# Substitutions in a minibinder against a DUF2124 protein

The target was a DUF2124 domain-containing protein from the archaeal family Methanosarcinaceae. Its site was a largely helical surface, mixing hydrophobic and charged side chains and bordered by loops and strands.

Target sequence: MPIINTSQGVGGILNSFKGLIDGVEKITFVGTPGFCTPFAELLGFVVRDKKLAFIPNLDFEKARSISMTPEGIQLGEPIDAHADTVVLLGGLAMPKIGVSPEKAKEITEKVLEGSAKRKIIGVCFQAMFTLQKWDEIINFDYIINADLAVEVLQP

The starting 89-residue minibinder, which faced the site with helices 3 and 4: SFKEEMKPVIEEVMDKAKPENKDEVIDSLMEALLAKVKEILGKEDAKEMLKKTRGTFKKMADIFGETEEGLKMAIEMIVDFMEWWVENN

Backbone model:
Amino acid sequence: MPIINTSQGVGGILNSFKGLIDGVEKITFVGTPGFCTPFAELLGFVVRDKKLAFIPNLDFEKARSISMTPEGIQLGEPIDAHADTVVLLGGLAMPKIGVSPEKAKEITEKVLEGSAKRKIIGVCFQAMFTLQKWDEIINFDYIINADLAVEVLQP
Amino acid sequence: SFKEEMKPVIEEVMDKAKPENKDEVIDSLMEALLAKVKEILGKEDAKEMLKKTRGTFKKMADIFGETEEGLKMAIEMIVDFMEWWVENN
């Protein structure tokens, strides 16, 4: 899968994501509750002008909105998870989570059911989708992959 | 840059970053970030920053902070996001 752009840090992720969903009206995120939730909230914050849903653990019927509240951006009320754009979060692909890419593909197709303007985006750290070969099962249109660097600085 | 100005604080927070200290470490980081945002963007923008981000950052620390490496990764993501915030607000 060819690299079409590179940038740095969480800001690079956010700016890249914003560019990929320009003109999109509704986005459904799919991830693990807890582990993926804060990351879905950060991405959702950047594009909070859009309608946002989050599907936990591939459970379509348990989708919740992502909304800005007086206490900040967070998961909100139950919502219909059908959308033209689906974002798969890389926490799903961690081996210890035990999620199959085939099941994730099924949920992706359910989100996109009836859509004429399908877009499938992966967002992950440490190449999780490609290392776990999820890109061989799921037809991602784009994958935003970020490596996180940790520096130990001595004064 | 924002990261360059925050470097001494980030180093201090990273030195203290242990799973058993994660709440204290994140509270210290958020306090320092608030002070810097007040300096750069003013009091009202700093209050809005804290209001909109604290819950998410505490979730990140809780989830990733089960290991020292994970907690340090969470701190880096928080700092990166705050840099983005300052640049875009």
């Amino acid at each position: 899968m060819p690299i079409i752009n590179t940038s740095q840090g969480v800001g690079g992720i956010l700016n890249s994501f914003k560019g990929l969903i320009d003109g999109v009206e509704k986005i459904t995120f799919v991830g693990t509750p807890g582990f993926c939730t804060p990351f879905a909230e950060l991405l959702g914050f950047v594009v909070r002008d859009k309608k946002l849903a989050f599907i936990p653990n591939l459970d379509f019927e348990k989708a919740r909105s992502i909304s800005m509240t007086p206490e900040g951006i967070q998961l909100g009320e139950p919502i219909d998870a059908h959308a033209d754009t689906v974002v798969l979060l890389g926490g799903l692909a961690m081996p210890k989570i035990g999620v199959s890419p085939e099941k994730a593909k099924e949920i992706t197709e359910k989100v996109l059911e009836g859509s004429a303007k399908r877009k499938i985006i992966g967002v992950c750290f440490q190449a999780m989708f490609t290392l776990q070969k999820w890109d061989e099962i799921i037809n991602f249109d784009y994958i935003i992959n970020a490596d996180l660097a940790v520096e130990v600085l001595q004064p | 840059s924002f990261k360059e100005e925050m470097k001494p604080v980030i180093e201090e927070v990273m030195d203290k970053a242990k799973p058993e200290n994660k709440d204290e470490v994140i509270d210290s980081l958020m306090e320092a970030l608030l002070a810097k945002v007040k300096e750069i963007l003013g009091k009202e923008d700093a209050k809005e920053m804290l209001k909109k981000t604290r819950g998410t950052f505490k979730k990140m620390a809780d989830i990733f902070g089960e290991t020292e490496e994970g907690l340090k990764m969470a701190i880096e993501m928080i700092v990166d996001f705050m840099e983005w915030w300052v640049e875009n607000n």

All structures and binding outcomes here were predicted, and none was tested experimentally.

## Lysine 47 to glutamate, methionine 49 to glutamate

Neither original residue, both in binder helix 3, touched the target steadily. According to the model, the substitutions likely enhanced binding greatly, making this variant the running best. Glu49 lay against target Phe45 and formed a salt bridge with Arg48, while Glu47 made no steady contact. Charge complementarity may have helped, though neither substitution was tested alone.

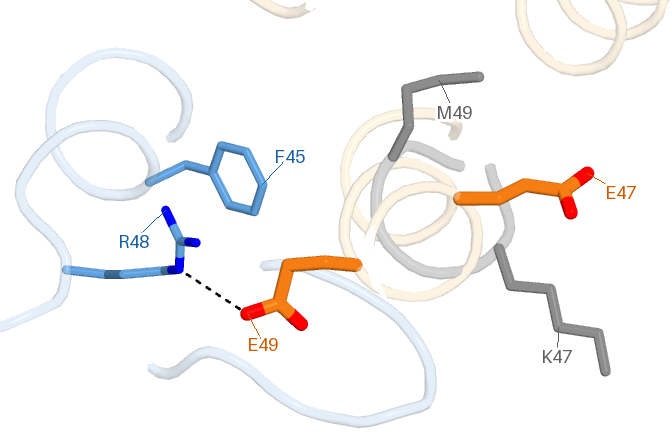
Lysine 47 and methionine 49 to glutamate, with target Phe45 and Arg48 (old side chains gray and overlaid on the new pose, new ones orange, target blue). Each close-up shows one of several predicted models, with close polar atoms joined by dashes; the text counts only contacts that most of the models share.

## Threonine 56 to valine, phenylalanine 57 to tryptophan

Further along helix 3, Thr56 touched target Pro38 and hydrogen-bonded to Glu41, while Phe57 met target Leu42. Predicted binding went up, and both substitutions joined the running best. The new residues kept the same partners, minus the hydrogen bond, so a greasier, fuller surface may have suited this patch.

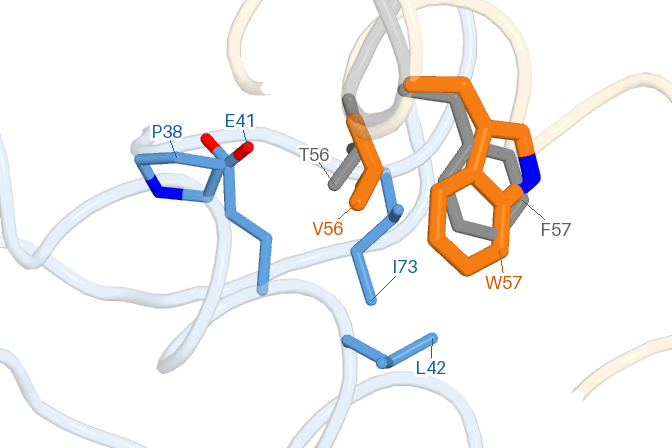
Threonine 56 to valine and phenylalanine 57 to tryptophan, with target Pro38, Glu41 and Leu42.

## Tryptophan 57 to valine, phenylalanine 64 to methionine

Trp57 rested on target Leu42, and Phe64, also in helix 3, on target Phe35. This variant sharply reduced modelled affinity and was dropped. Neither replacement held a steady contact, suggesting that the aromatic rings had supplied useful reach and surface.

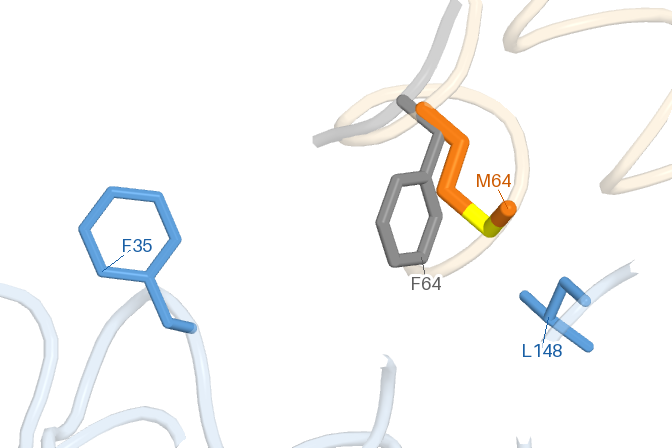
Phenylalanine 64 to methionine, with target Phe35 and Leu148.

## Lysine 52 to glutamate, tryptophan 84 to phenylalanine

Lys52 touched target Met68 and Gly72 and shared a backbone hydrogen bond with Ile73. In helix 4, Trp84 covered target Gly11, Leu14, Asn15, Lys18 and Val46, hydrogen-bonding to Asn15. Compared with the running best, the variant produced much looser predicted binding and was set aside.

Glu52 preserved lysine's contacts, but Phe84 lost target Lys18 and the hydrogen bond, which its ring cannot donate. Either those losses or the charge reversal could have been responsible.

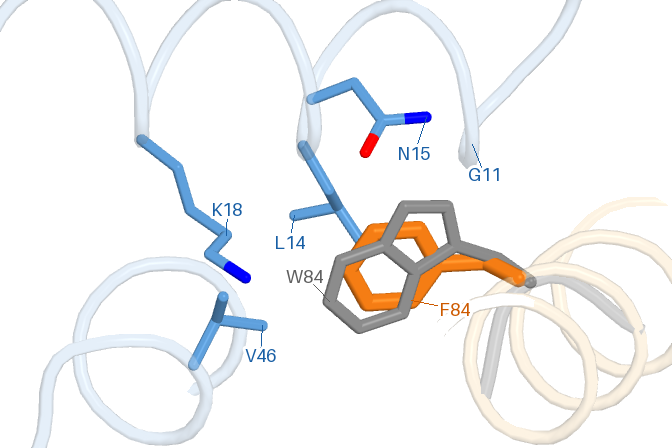
Tryptophan 84 to phenylalanine, with target Leu14, Asn15 and Lys18.

## Methionine 60 to tryptophan, isoleucine 63 to methionine

In helix 3, Met60 contacted target Pro38 and Phe39, while Ile63 sat against target Gly34, Phe35 and Pro38. Computed binding deteriorated badly, and the running best stood. Trp60 added target Leu42, and Met63 lost target Gly34. Perhaps tryptophan was too bulky here, or isoleucine's branched shape fitted better.

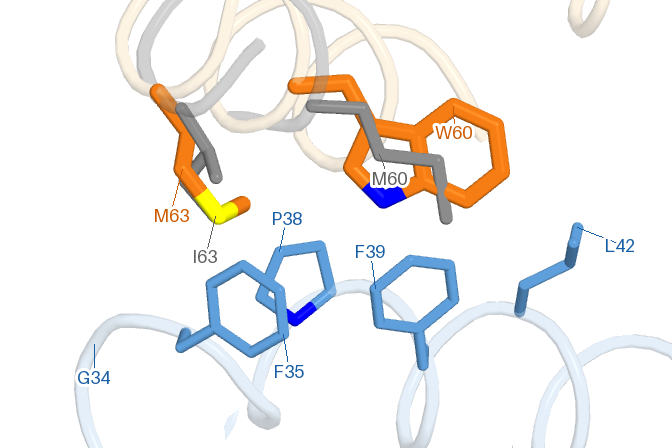
Methionine 60 to tryptophan and isoleucine 63 to methionine, with target Gly34, Pro38 and Leu42.

## Glutamate 49 to methionine, lysine 52 to alanine

Glu49 engaged target Phe45 and Arg48, and Lys52 lay beside target Met68 and Gly72. The model suggested little effect on binding, so the running best remained. Met49 lost steady contact, while Ala52 kept the backbone bond and traded target Gly72 for Phe45. Either the salt bridge was dispensable or alanine offset its loss.

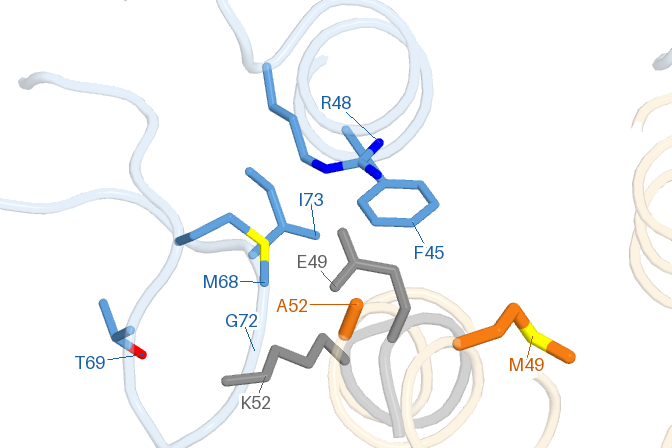
Glutamate 49 to methionine and lysine 52 to alanine, with target Phe45, Arg48 and Met68.

## Leucine 50 to tryptophan, aspartate 80 to leucine

Leu50 in helix 3 touched target Phe45, and Asp80 in helix 4 touched target Val10. Predicted binding fell steeply, and neither substitution was kept. Leu80 still met Val10, but Trp50 found no steady partner, and Glu49 stopped nestling against target Phe45 and Arg48. The large ring may have disturbed that corner.

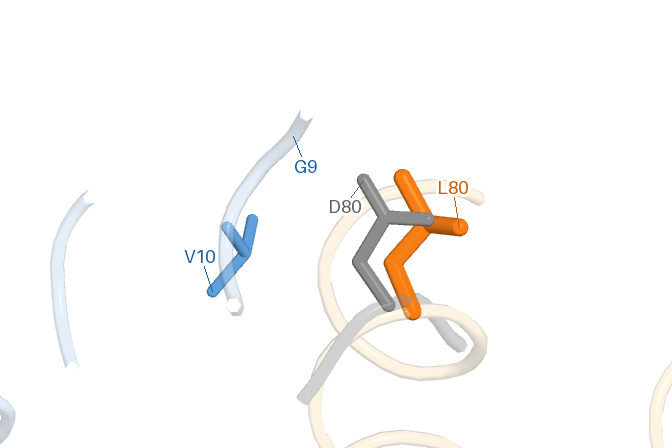
Aspartate 80 to leucine, with target Gly9 and Val10.

## Threonine 53 to isoleucine, methionine 77 to tyrosine

Thr53 in helix 3 met target Phe45, and Met77 in helix 4 met target Val10. The variant lowered modelled affinity and was discarded. Ile53 gained target Leu42, and Tyr77 gained target Phe125 and Leu148. However, Glu49 lost packing with target Arg48, as did Lys52 with target Gly72, so added bulk possibly shifted the fit.

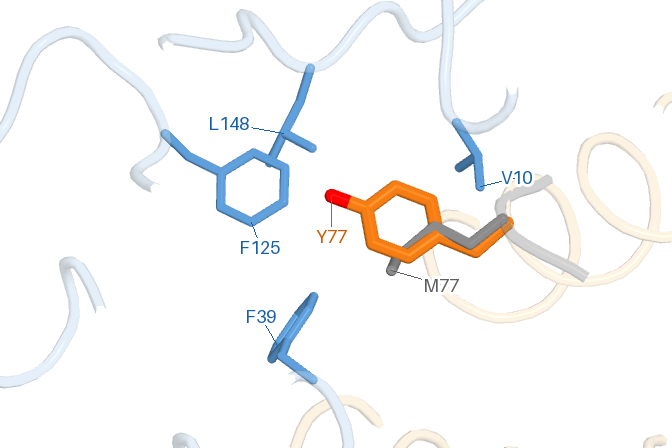
Methionine 77 to tyrosine, with target Val10, Phe125 and Leu148.

## Valine 56 to tryptophan, tryptophan 84 to threonine

Val56 sat against target Pro38 and Glu41, while Trp84 covered the patch around target Asn15. The pair gave far looser predicted binding than the running best and was rejected. The model could not place this binder reliably, leaving no contacts to explain the result.

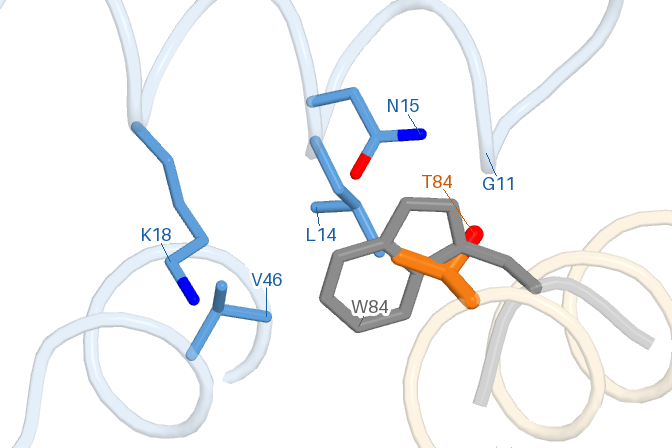
Tryptophan 84 to threonine, with target Gly11, Leu14 and Asn15.

## Glutamate 49 to tryptophan, methionine 73 to isoleucine

Glu49 paired with target Arg48, and Met73 in helix 4 touched target Leu148. Computed binding worsened greatly, leaving the running best unchanged. Ile73 retained its partner, but Trp49 held only target Phe45, which binder Trp85 no longer reached. The two tryptophans may have competed for that ring.

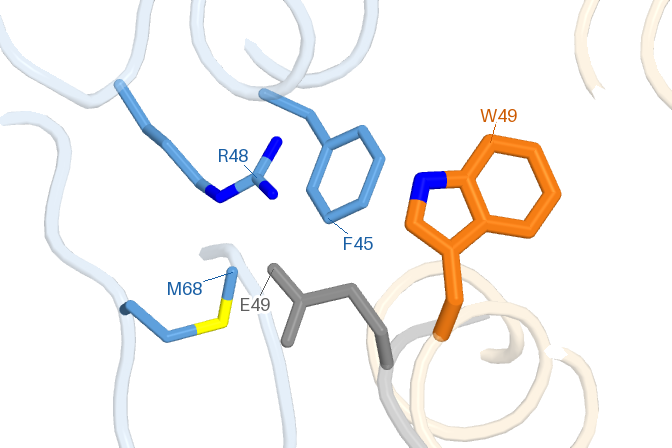
Glutamate 49 to tryptophan, with target Phe45, Arg48 and Met68.

## Lysine 59 to asparagine, tryptophan 85 to histidine

Lys59 in helix 3 lay along target Pro38 and formed a salt bridge with Glu41, while Trp85 in helix 4 leaned on target Phe45. By the model's account, the substitutions likely weakened binding severely, and both were dropped. Asn59 kept only Pro38, and His85 had no steady contact. Losing the charge pair, the aromatic packing or both could explain this.

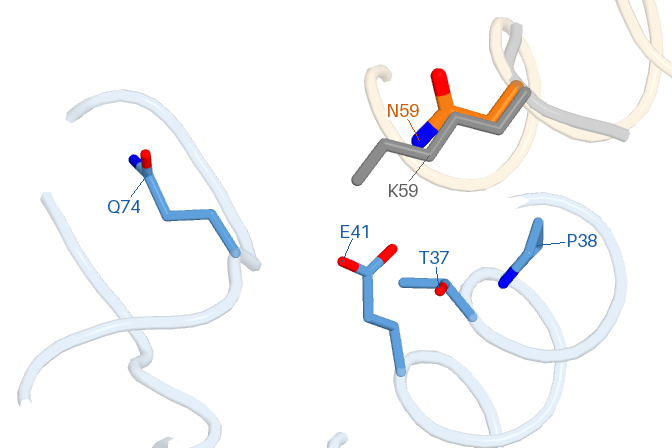
Lysine 59 to asparagine, with target Pro38 and Glu41.

## Lysine 59 to tyrosine, tryptophan 85 to isoleucine

This variant replaced the same partners of target Glu41 and Phe45. Predicted binding went far down, and the running best stayed. Tyr59 touched target Pro38 and hydrogen-bonded to the Gly34 backbone, while Ile85 made no lasting contact. The new bond apparently could not make up for the lost interactions.

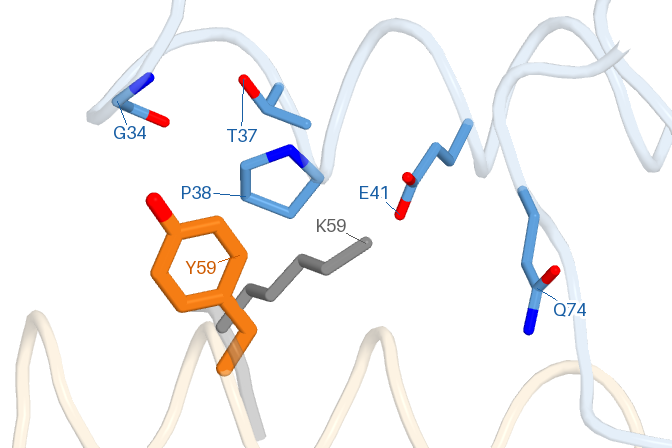
Lysine 59 to tyrosine, with target Gly34, Pro38 and Glu41.

## Lysine 52 to leucine, tryptophan 84 to asparagine

Lys52 contacted target Met68, Gly72 and Ile73, and Trp84 combined broad packing with its bond to target Asn15. The variant was roughly neutral for modelled affinity and was not carried forward. Leu52 retained lysine's contacts. Asn84 rested only on target Gly11 but kept the Asn15 hydrogen bond, and binder Asn88 added another. These bonds, or the leucine, may have compensated for the missing ring.

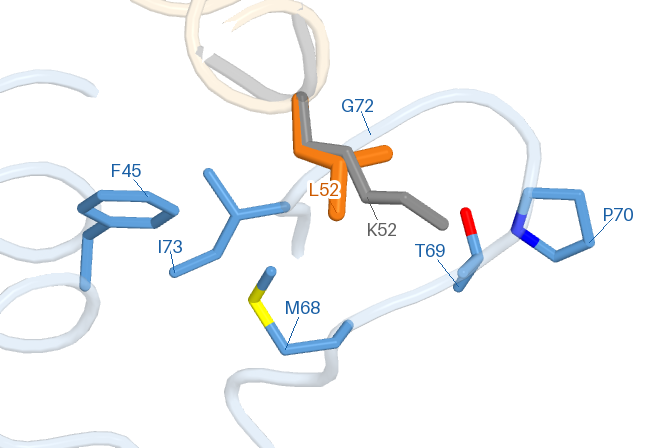
Lysine 52 to leucine, with target Met68, Gly72 and Ile73.

## Tryptophan 57 to tyrosine, tryptophan 84 to tyrosine

Trp57 covered target Leu42, and Trp84 the surface around target Asn15. Against the running best, the tyrosines produced much weaker predicted binding and were discarded. Tyr57 only grazed Leu42, while Tyr84 lost target Lys18 and the Asn15 bond. An aromatic ring alone seemed insufficient at one or both positions.

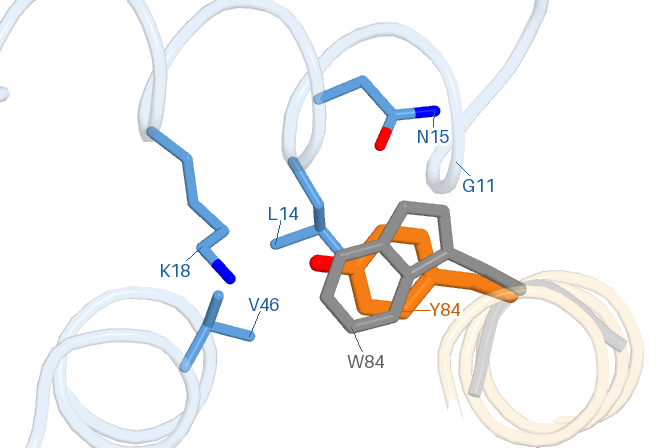
Tryptophan 84 to tyrosine, with target Asn15, Lys18 and Val46.

## Glutamate 49 to valine, isoleucine 63 to alanine

Glu49 met target Phe45 and Arg48, while Ile63 spanned target Gly34, Phe35 and Pro38. Computed binding declined, so the running best was retained. Val49 merely brushed Phe45, and Ala63 reached only Phe35. The shorter side chains probably left too little packing.

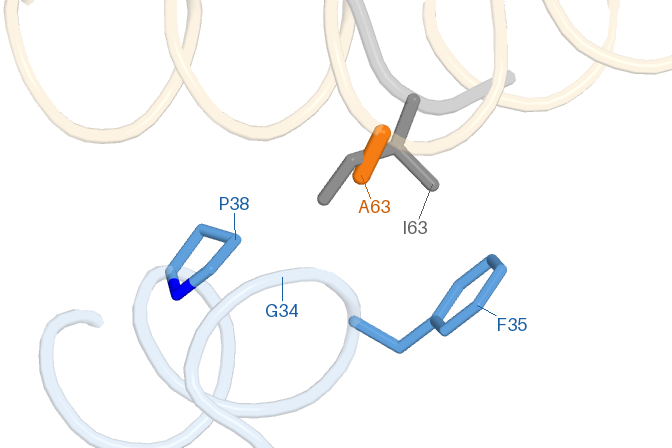
Isoleucine 63 to alanine, with target Gly34, Phe35 and Pro38.

## The final design and what the target favored

The overall best carried lysine 47 to glutamate, methionine 49 to glutamate, threonine 56 to valine and phenylalanine 57 to tryptophan. Its interface was confidently modelled, with predicted binding far better than at the start.

Final sequence: SFKEEMKPVIEEVMDKAKPENKDEVIDSLMEALLAKVKEILGKEDAEEELKKTRGVWKKMADIFGETEEGLKMAIEMIVDFMEWWVENN

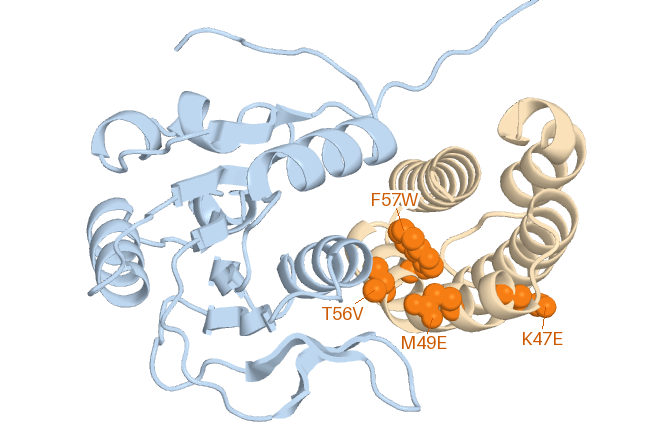
The final complex, with the target pale blue, the binder pale orange and substituted side chains as orange spheres.

The predictions favored a hydrophobic face on binder helix 3: small Val56, flexible Met60 and branched Ile63 around target Pro38, with aromatic Trp57 on target Leu42 and Phe64 on target Phe35. Binder Leu50, Phe81 and Trp85 gathered around target Phe45.

Among polar contacts, they favored a positive Lys59 opposite target Glu41 and a side chain at binder position 84 that hydrogen-bonded to target Asn15. Glu49 complemented target Arg48 but was not always needed, and binder position 52 kept its backbone bond with every side chain tried.

The predictions discouraged smaller replacements for binder Trp57, Phe64 and Trp85, phenylalanine or tyrosine at 84, and new tryptophans at 49, 50, 56 or 60. Because the substitutions came in pairs, each single-position preference remained an inference.